Sequence changes in a minibinder designed against Rrp-1

The target was Rrp-1, a response regulatory protein from an unclassified Marinomonas, possibly represented here by a single domain.

Target sequence: MKNNQKVLIIDDDKNSLQILGNFLRDEFEISCAQTGIQGIRKAELYQPDLILLDLLMPYMSGLDTLSQLKKISATKHIPILILYSDTYRKEAYLAIEKGAYDCIRKPFDYLVIETRVKNALNPPAKFNIEESKITIP

Starting minibinder, 67 residues: NEEIFNELLRLLEEEEFMEAVDYYLENASKLSDEALDYLIDAFMEAIEEYEKRKGPEAREEAYRRRR

In silico complex, binder last:
Amino acid sequence: MKNNQKVLIIDDDKNSLQILGNFLRDEFEISCAQTGIQGIRKAELYQPDLILLDLLMPYMSGLDTLSQLKKISATKHIPILILYSDTYRKEAYLAIEKGAYDCIRKPFDYLVIETRVKNALNPPAKFNIEESKITIP
Amino acid sequence: NEEIFNELLRLLEEEEFMEAVDYYLENASKLSDEALDYLIDAFMEAIEEYEKRKGPEAREEAYRRRR
Repeated sequence: MKNNQKVLIIDDDKNSLQILGNFLRDEFEISCAQTGIQGIRKAELYQPDLILLDLLMPYMSGLDTLSQLKKISATKHIPILILYSDTYRKEAYLAIEKGAYDCIRKPFDYLVIETRVKNALNPPAKFNIEESKITIP
Repeated sequence: NEEIFNELLRLLEEEEFMEAVDYYLENASKLSDEALDYLIDAFMEAIEEYEKRKGPEAREEAYRRRR
């Protein structure tokens, strides 16, 4: 059995799901969703410890998906990491304002994803320079 | 609720996927778990068949659903 912590990956691109799953499945229990509504449903059913959410998705955007997840009592507590390309930087900043835990710019490698996921699952109090406060520059 | 379920199936059949998402989000709390799971599978299958028929331009339009 893998690490008992569960990660849900919401991304419409099957190749991205495969890549992210391969990065993480050795350590985490992975669930995948290809649409916002599927992602919301799986978040409610499986109660993941963390969500990786791609910002650009057809039919229901990552921002809309984030907003719904933060409204639902059963899922609003789950840390959400947004994956974005630089052309959507403004939307990534909006995601932080809407309650995303972090935004990760593409392209990234295994180490970046693993580190960010682990930090969100176990936030390090001593790694922040500013006392009692986490600030995103 | 059978009326909500049938309306969602109708929207999927008419390939009104953005409207189907909105209607789903507004009404999902009124549906059973079994209905929700069925509709999500139906949604994904309907989109997949639509995109096979229409080609890559279908996804481009859906990405621009920002109003």

The site on the target comprised helical residues, including Ile37, Gln38, Arg41 and Gln68, and loop residues, including Asp12, Thr35 and the stretch from Leu56 to Met60. The binder faced it with helices 2, 3 and 4. All structures were computed, so every effect on binding is a prediction rather than a measurement. Each variant was built on the best design so far, the incumbent, and compared with it. Residues below belong to the binder unless assigned to the target.

1. Leu25Ala shortened a helix 2 residue resting against target Met60 and Gln68, while Ile47Leu and Glu51Asp altered helix 3 residues that touched and hydrogen-bonded to target Tyr59, respectively. In the model, these mutations appeared to impair binding severely. No reliable complex emerged; lost packing and reach were plausible causes, but could not be separated.

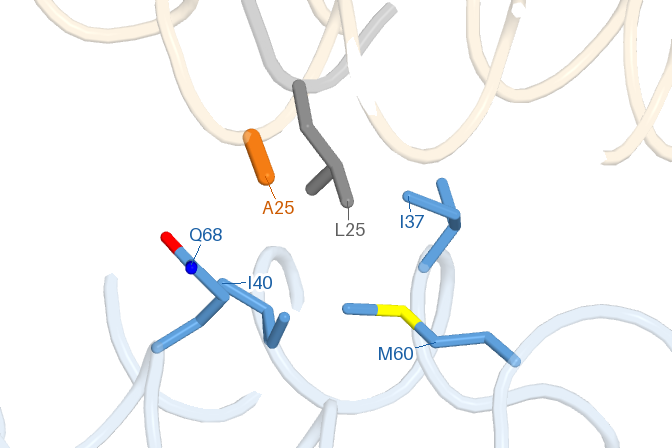
Leu25Ala near target Ile37, Met60 and Gln68, with the old side chain gray, the new one orange and target residues blue, as in all close-ups. These views use one predicted model apiece and draw its polar contacts as dashes; the text goes by what most predictions agree on, which may be fewer bonds.

2. Met18Ile, Leu36Phe and Phe43Trp changed residues lying against target Tyr59, Arg41 and Ile37, respectively, and Arg59Val replaced a helix 4 salt-bridge partner of target Asp12. Predicted affinity was greatly compromised. The first three retained their partners, but Val59 only grazed target Pro58, and Asp33 lost its backbone hydrogen bond to target Arg41. The missing polar interactions probably outweighed the added aromatic surface.

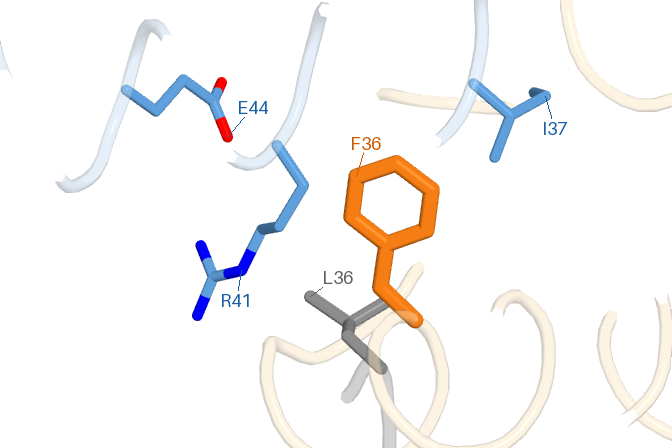
Leu36Phe beside target Ile37, Arg41 and Glu44.

3. Phe17Lys altered a contact with target Tyr59. It accompanied Arg59Glu, opposite target Asp12; Ala62Met, against target Pro58 and Tyr59; and Tyr63His, whose tyrosine hydrogen-bonded to target Asp12 and covered target residues 56 to 58. The set was predicted to underperform the incumbent by far. It could not be placed with confidence, perhaps reflecting repulsion between acids or crowding at position 62.

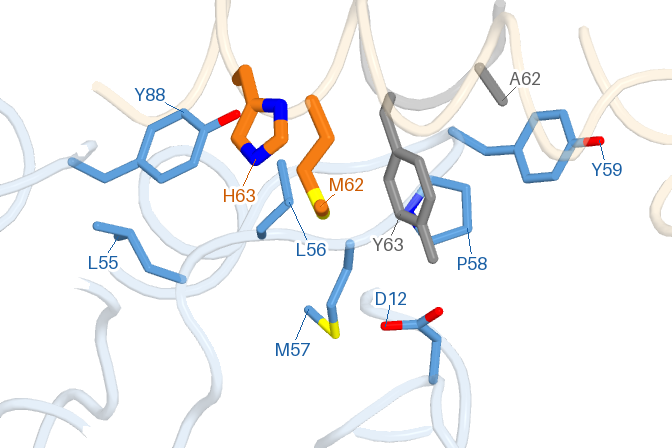
Tyr63His and Ala62Met, overlaid on the earlier pose, near target Asp12 and Leu56 to Tyr59.

4. Leu25Tyr alone enlarged the side chain facing target Met60 and Gln68. As modeled, it impaired binding. The ring kept these partners and reached target Ile37 and Ile40, while Met44 moved from target Gln34 to Thr35. Wider contact was thus no advantage, possibly because a rigid, polar-tipped ring fitted less well than leucine.

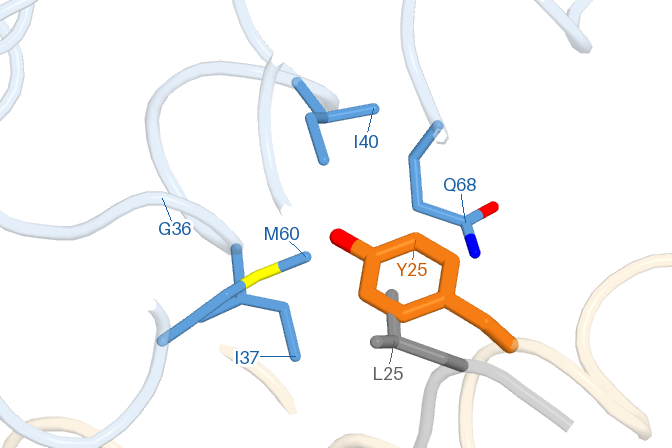
Leu25Tyr among target Ile37, Ile40, Met60 and Gln68.

5. Arg65Asn removed a charge from the terminal loop, at a residue without persistent target contact. Computed affinity was essentially unaltered. Asparagine was equally uninvolved, suggesting that this position contributed little.

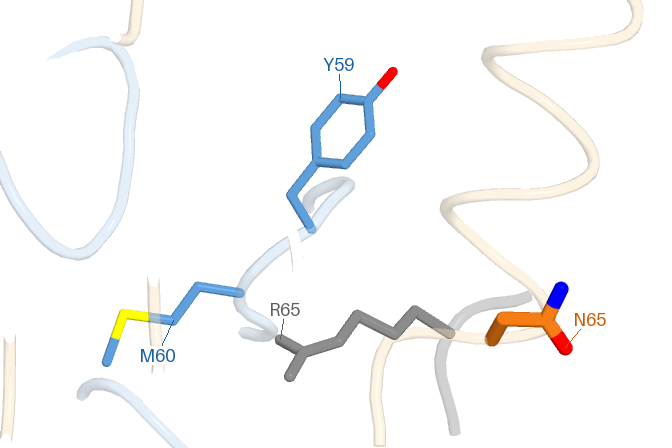
Arg65Asn with target Tyr59 and Met60.

6. Met18Phe replaced a flexible helix 2 side chain that lay against target Tyr59. The variant outperformed the incumbent in prediction and succeeded it. Phe18 kept the contact, although Glu51 lost its hydrogen bond to that tyrosine. An aromatic ring probably offered it a broader, firmer surface than methionine had.

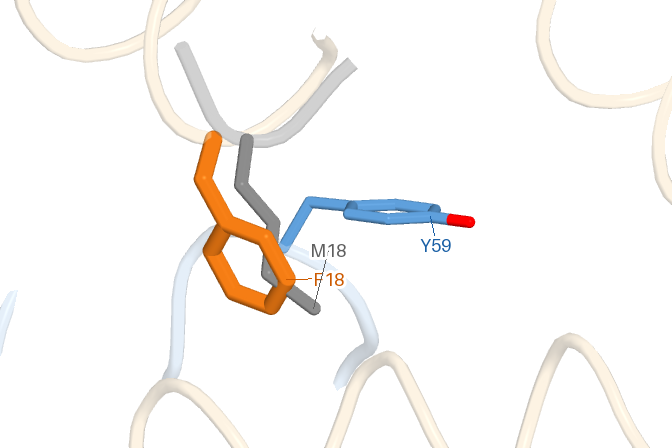
Met18Phe beside target Tyr59.

7. Asp37Ser replaced a salt-bridge partner of target Arg41, and Ile40Tyr enlarged a residue against target Ile37, Gln38 and Arg41. Glu51Ile and Arg66Lys changed a marginal and a packing contact with target Tyr59. Modeled binding was much impaired. Ser37 made only a hydrogen bond to target Arg41, Tyr40 exchanged target Gln38 for a hydrogen bond to target Glu44, and Lys66 disengaged. The new bonds seemingly failed to offset the lost charge pair and packing.

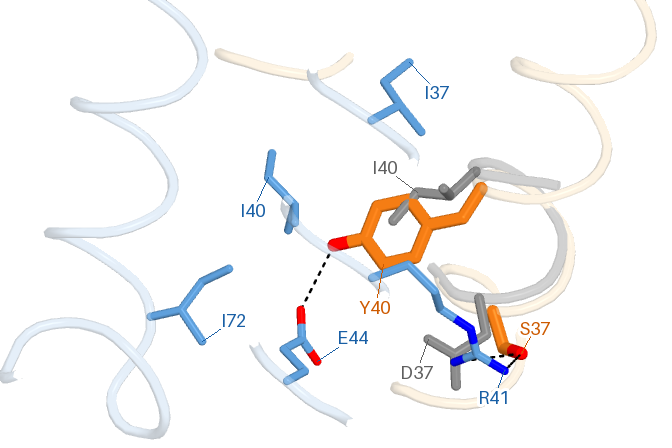
Ile40Tyr and Asp37Ser, with the old binder overlaid on the new pose, near target Ile37, Arg41 and Glu44.

8. Asp33Gln and Leu36Trp changed a salt-bridge partner and a packing partner of target Arg41, while Ala62Leu enlarged the residue against target Pro58 and Tyr59. Predicted affinity was severely compromised. No dependable arrangement was found, and either the lost charge or the added bulk could have been responsible.

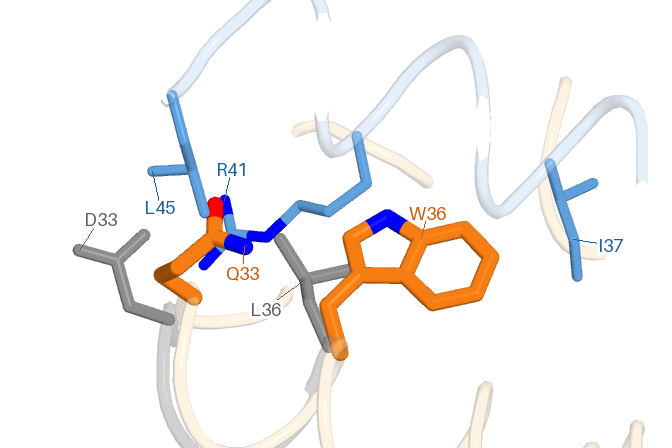
Asp33Gln and Leu36Trp, overlaid on the earlier pose, near target Ile37, Arg41 and Leu45.

9. Glu15Asp altered a loop residue away from the interface, Ile40Val trimmed the contact with target Ile37, Gln38 and Arg41, and Tyr63Lys replaced the ring over target Leu56, Met57 and Pro58. The set was computed to outperform the incumbent and was carried forward. Val40 kept its partners. Lys63 preserved the packing and formed a salt bridge with target Asp12, whose backbone gained a hydrogen bond from Arg59. Lysine's long hydrocarbon stem and charged tip plausibly suited this mixed surface, although its effect was not isolated.

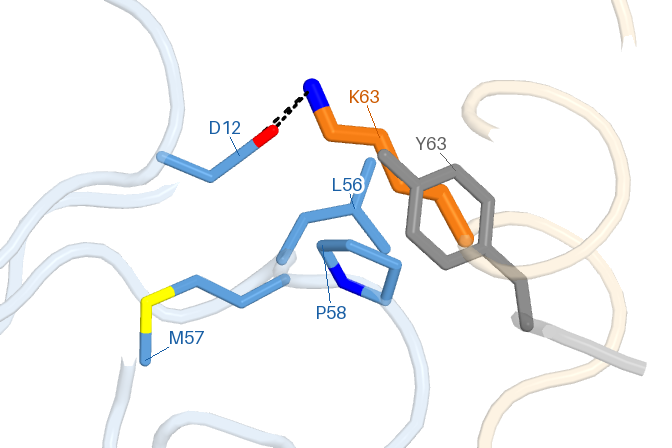
Tyr63Lys with target Asp12, Leu56, Met57 and Pro58.

10. Leu25Val, Leu36Ile and Phe43Val changed hydrophobic contacts around target Met60, Arg41 and Ile37, respectively, and Lys63Leu removed a charge paired with target Asp12. Binding appeared largely unaffected in the model, and the incumbent stayed. Val25 touched only target Gln68, and Leu63 kept its packing without the salt bridge. A new bridge from Glu48 to target Lys14, with added packing by Met44, may have compensated.

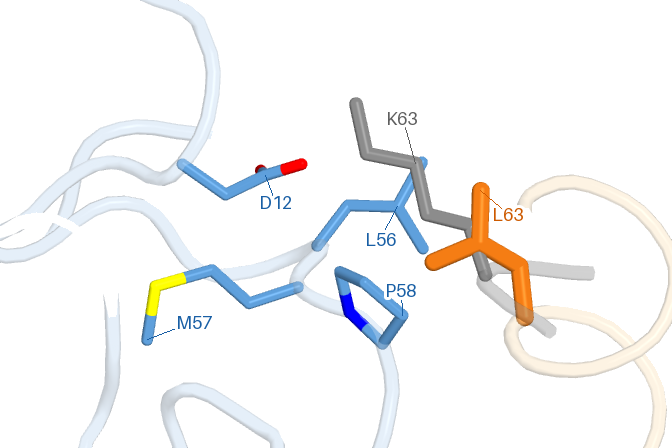
Lys63Leu with target Asp12, Leu56, Met57 and Pro58.

11. Arg64Val changed a helix 4 residue that only brushed target Tyr88. Expected affinity was about the same, and the mutation was not retained. Valine was just as peripheral, so the charge probably mattered little.

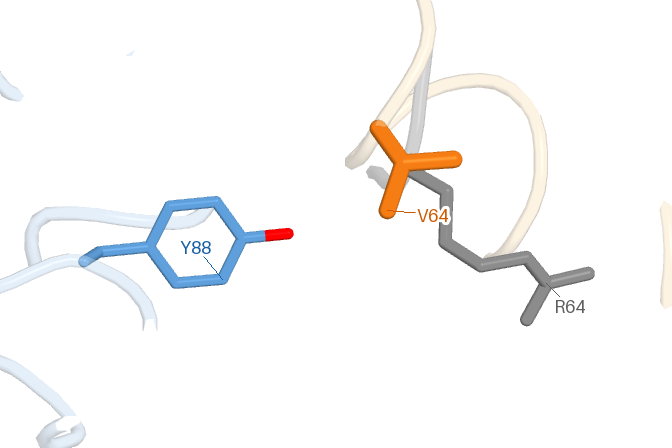
Arg64Val near target Tyr88.

12. Phe43Trp enlarged the ring against target Ile37, Ala58Gly removed a methyl group skirting target Tyr59, and Lys63Glu reversed the charge facing target Asp12. The set fell far below the incumbent in prediction. The binder shifted; Trp43 kept its partner, but Gly58 and Glu63 made no lasting contact. Repulsion from target Asp12 was a likely contributor, and glycine may have loosened helix 4.

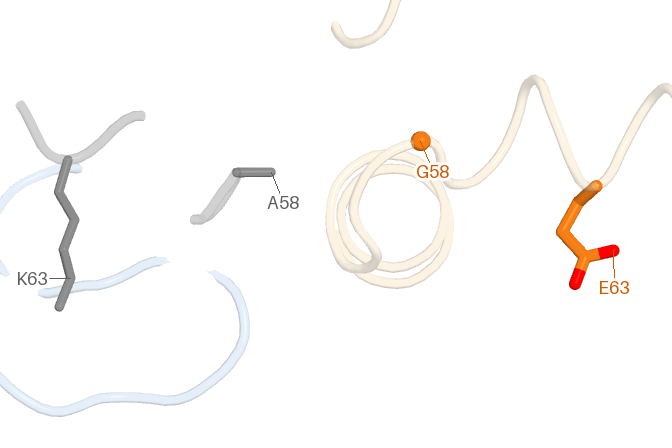
Lys63Glu and Ala58Gly, with the old binder overlaid on the new pose and no target residue near enough to draw.

13. Asp33Asn neutralized a salt-bridge partner of target Arg41, Val40His placed a ring at the contact with target Ile37, Gln38 and Arg41, and Ala62Leu again added bulk against target Pro58 and Tyr59. Together they appeared to impair modeled binding severely. The complex was left uncertain, as in variant 8, which had also neutralized position 33 and enlarged position 62.

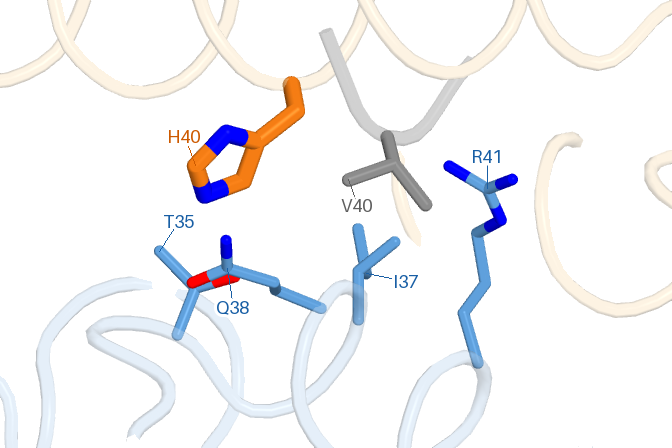
Val40His near target Thr35, Ile37, Gln38 and Arg41.

14. Phe17Tyr added a hydroxyl beside target Tyr59, Tyr24Arg replaced the ring against target Ile37, and Arg67Lys changed a terminal residue in slight contact with target Asp64. Computed affinity was greatly compromised. No trustworthy placement resulted. Setting a charge against nonpolar isoleucine seemed the harshest change, though no contacts were available to confirm this.

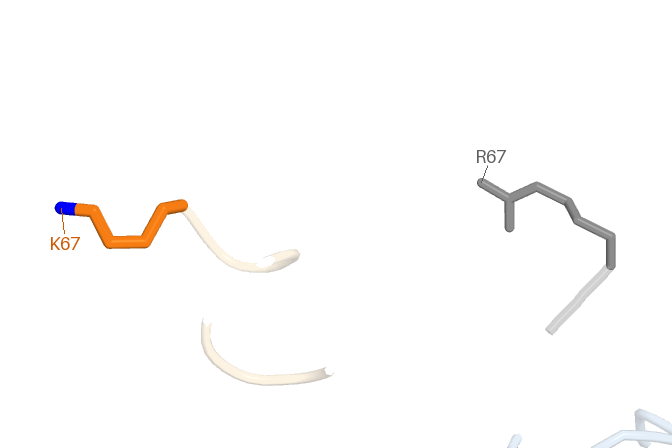
Arg67Lys, overlaid on the earlier pose, with no target residue near enough to draw.

15. Val21Thr introduced a hydroxyl where helix 2 met target Tyr59 and Met60, alongside Ala20Phe, Lys52Arg and Lys54Glu at positions without steady target contact. The set was predicted to outperform the incumbent and replaced it. Thr21 touched target Ile37 and Met60 and hydrogen-bonded to the backbone of target Tyr59, while neighboring residues gained packing against target Thr35 and Ile37. Threonine probably supplied a polar bond while preserving valine's shape, though the other mutations, still out of contact, may have helped indirectly.

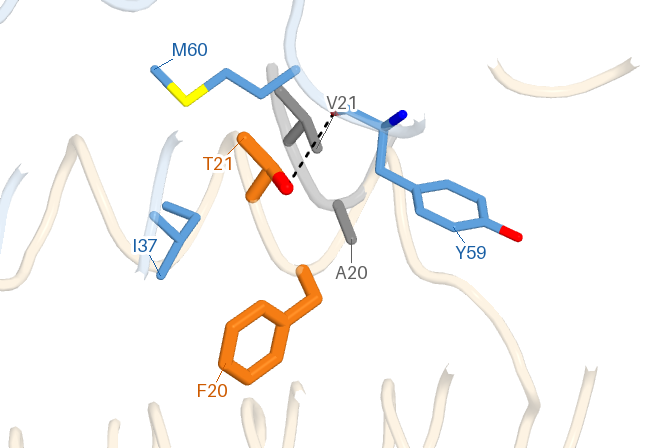
Val21Thr and Ala20Phe with target Ile37, Tyr59 and Met60.

16. Leu25Tyr was revisited against target Ile37, Met60 and Gln68, together with Leu36Met and Asp37Phe at target Arg41 and Met44Phe at target Thr35 and Gln38. Modeled binding was strongly impaired. Tyr25 again reached target Ile40, Phe37 traded the salt bridge for packing against target Leu45, and Thr21 and Asp33 lost their backbone hydrogen bonds. Those losses probably compounded the tyrosine penalty seen in variant 4.

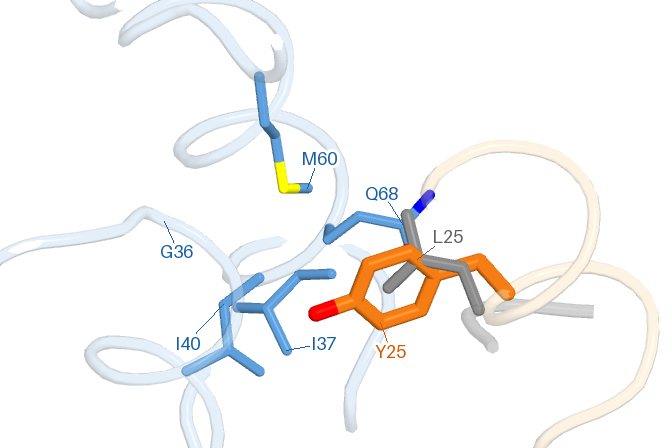
Leu25Tyr among target Ile37, Ile40, Met60 and Gln68.

17. Tyr24Leu changed a contact with target Ile37, Asp33Leu removed an acid bonded to target Arg41, and Lys63Arg exchanged the base paired with target Asp12. Predicted affinity was compromised. Leu24 and Arg63 kept those partners, but the binder shifted: Leu33 met target Lys42, Leu45 and Tyr46, and Asp37 switched its salt bridge to target Lys42. Losing the hold on target Arg41 was the likeliest cause.

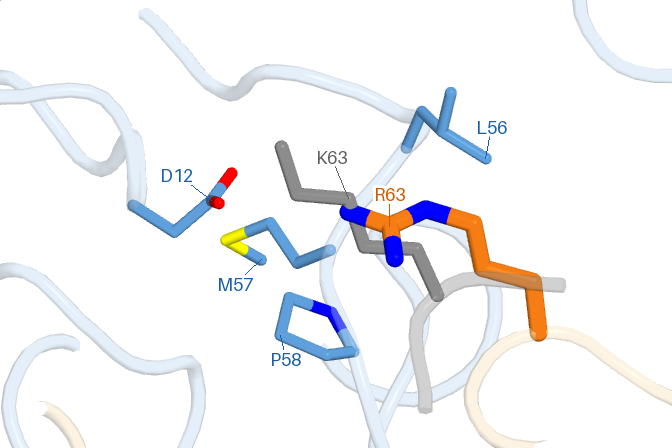
Lys63Arg with target Asp12, Leu56, Met57 and Pro58.

18. Leu25Ile altered the contact with target Ile37, Met60 and Gln68, and Val40Thr that with target Gln38 and Arg41. Ala62Asn enlarged the residue against target Pro58 and Tyr59, and Arg67Lys changed what was now a salt-bridge partner of target Asp64. The set was computed to underperform the incumbent by a wide margin. Ile25 kept its partners, but Thr40 touched only target Ile37, Asn62 gave up target Pro58 while hydrogen-bonding to target Tyr59, and Lys67 disengaged. These losses probably acted together.

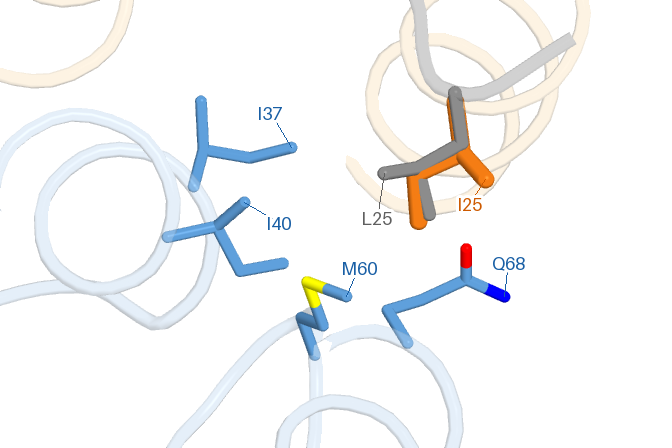
Leu25Ile among target Ile37, Ile40, Met60 and Gln68.

The best design was variant 15, which combined Glu15Asp, Met18Phe, Ala20Phe, Val21Thr, Ile40Val, Lys52Arg, Lys54Glu and Tyr63Lys. It was predicted to bind far better than the starting design, through a confidently modeled interface.

Final sequence: NEEIFNELLRLLEEDEFFEFTDYYLENASKLSDEALDYLVDAFMEAIEEYERREGPEAREEAKRRRR

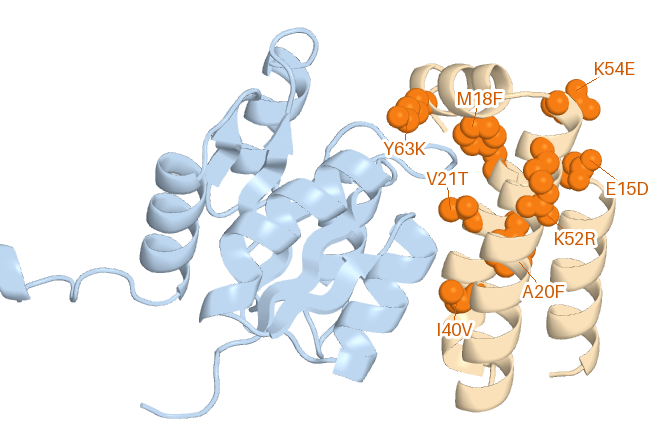
The final complex, with the target pale blue, the binder pale orange and side chains differing from the start as orange spheres.

The predictions favored a closely fitted hydrophobic center flanked by complementary charges. Target Tyr59 was best served by phenylalanines at 17 and 18, with Ile47 alongside and Thr21 bonding to its backbone. Tyr24, Leu25, Phe43 and Met44 covered the surface around target Thr35, Ile37 and Met60. Target Arg41 favored acids at 33 and 37, supported by moderately sized aliphatic residues at 36 and 40. Target Asp12 favored Arg59 and Lys63, although leucine at 63 was tolerated in one combination, and Arg67 paired with target Asp64.

The predictions argued against tyrosine at 25, anything larger than alanine at 62, rings at 36 or 40, tryptophan at 43, acids facing target Asp12 and removal of the acids facing target Arg41. Of these, only tyrosine at 25 was tested alone, so the rest remain inferences from combined mutations.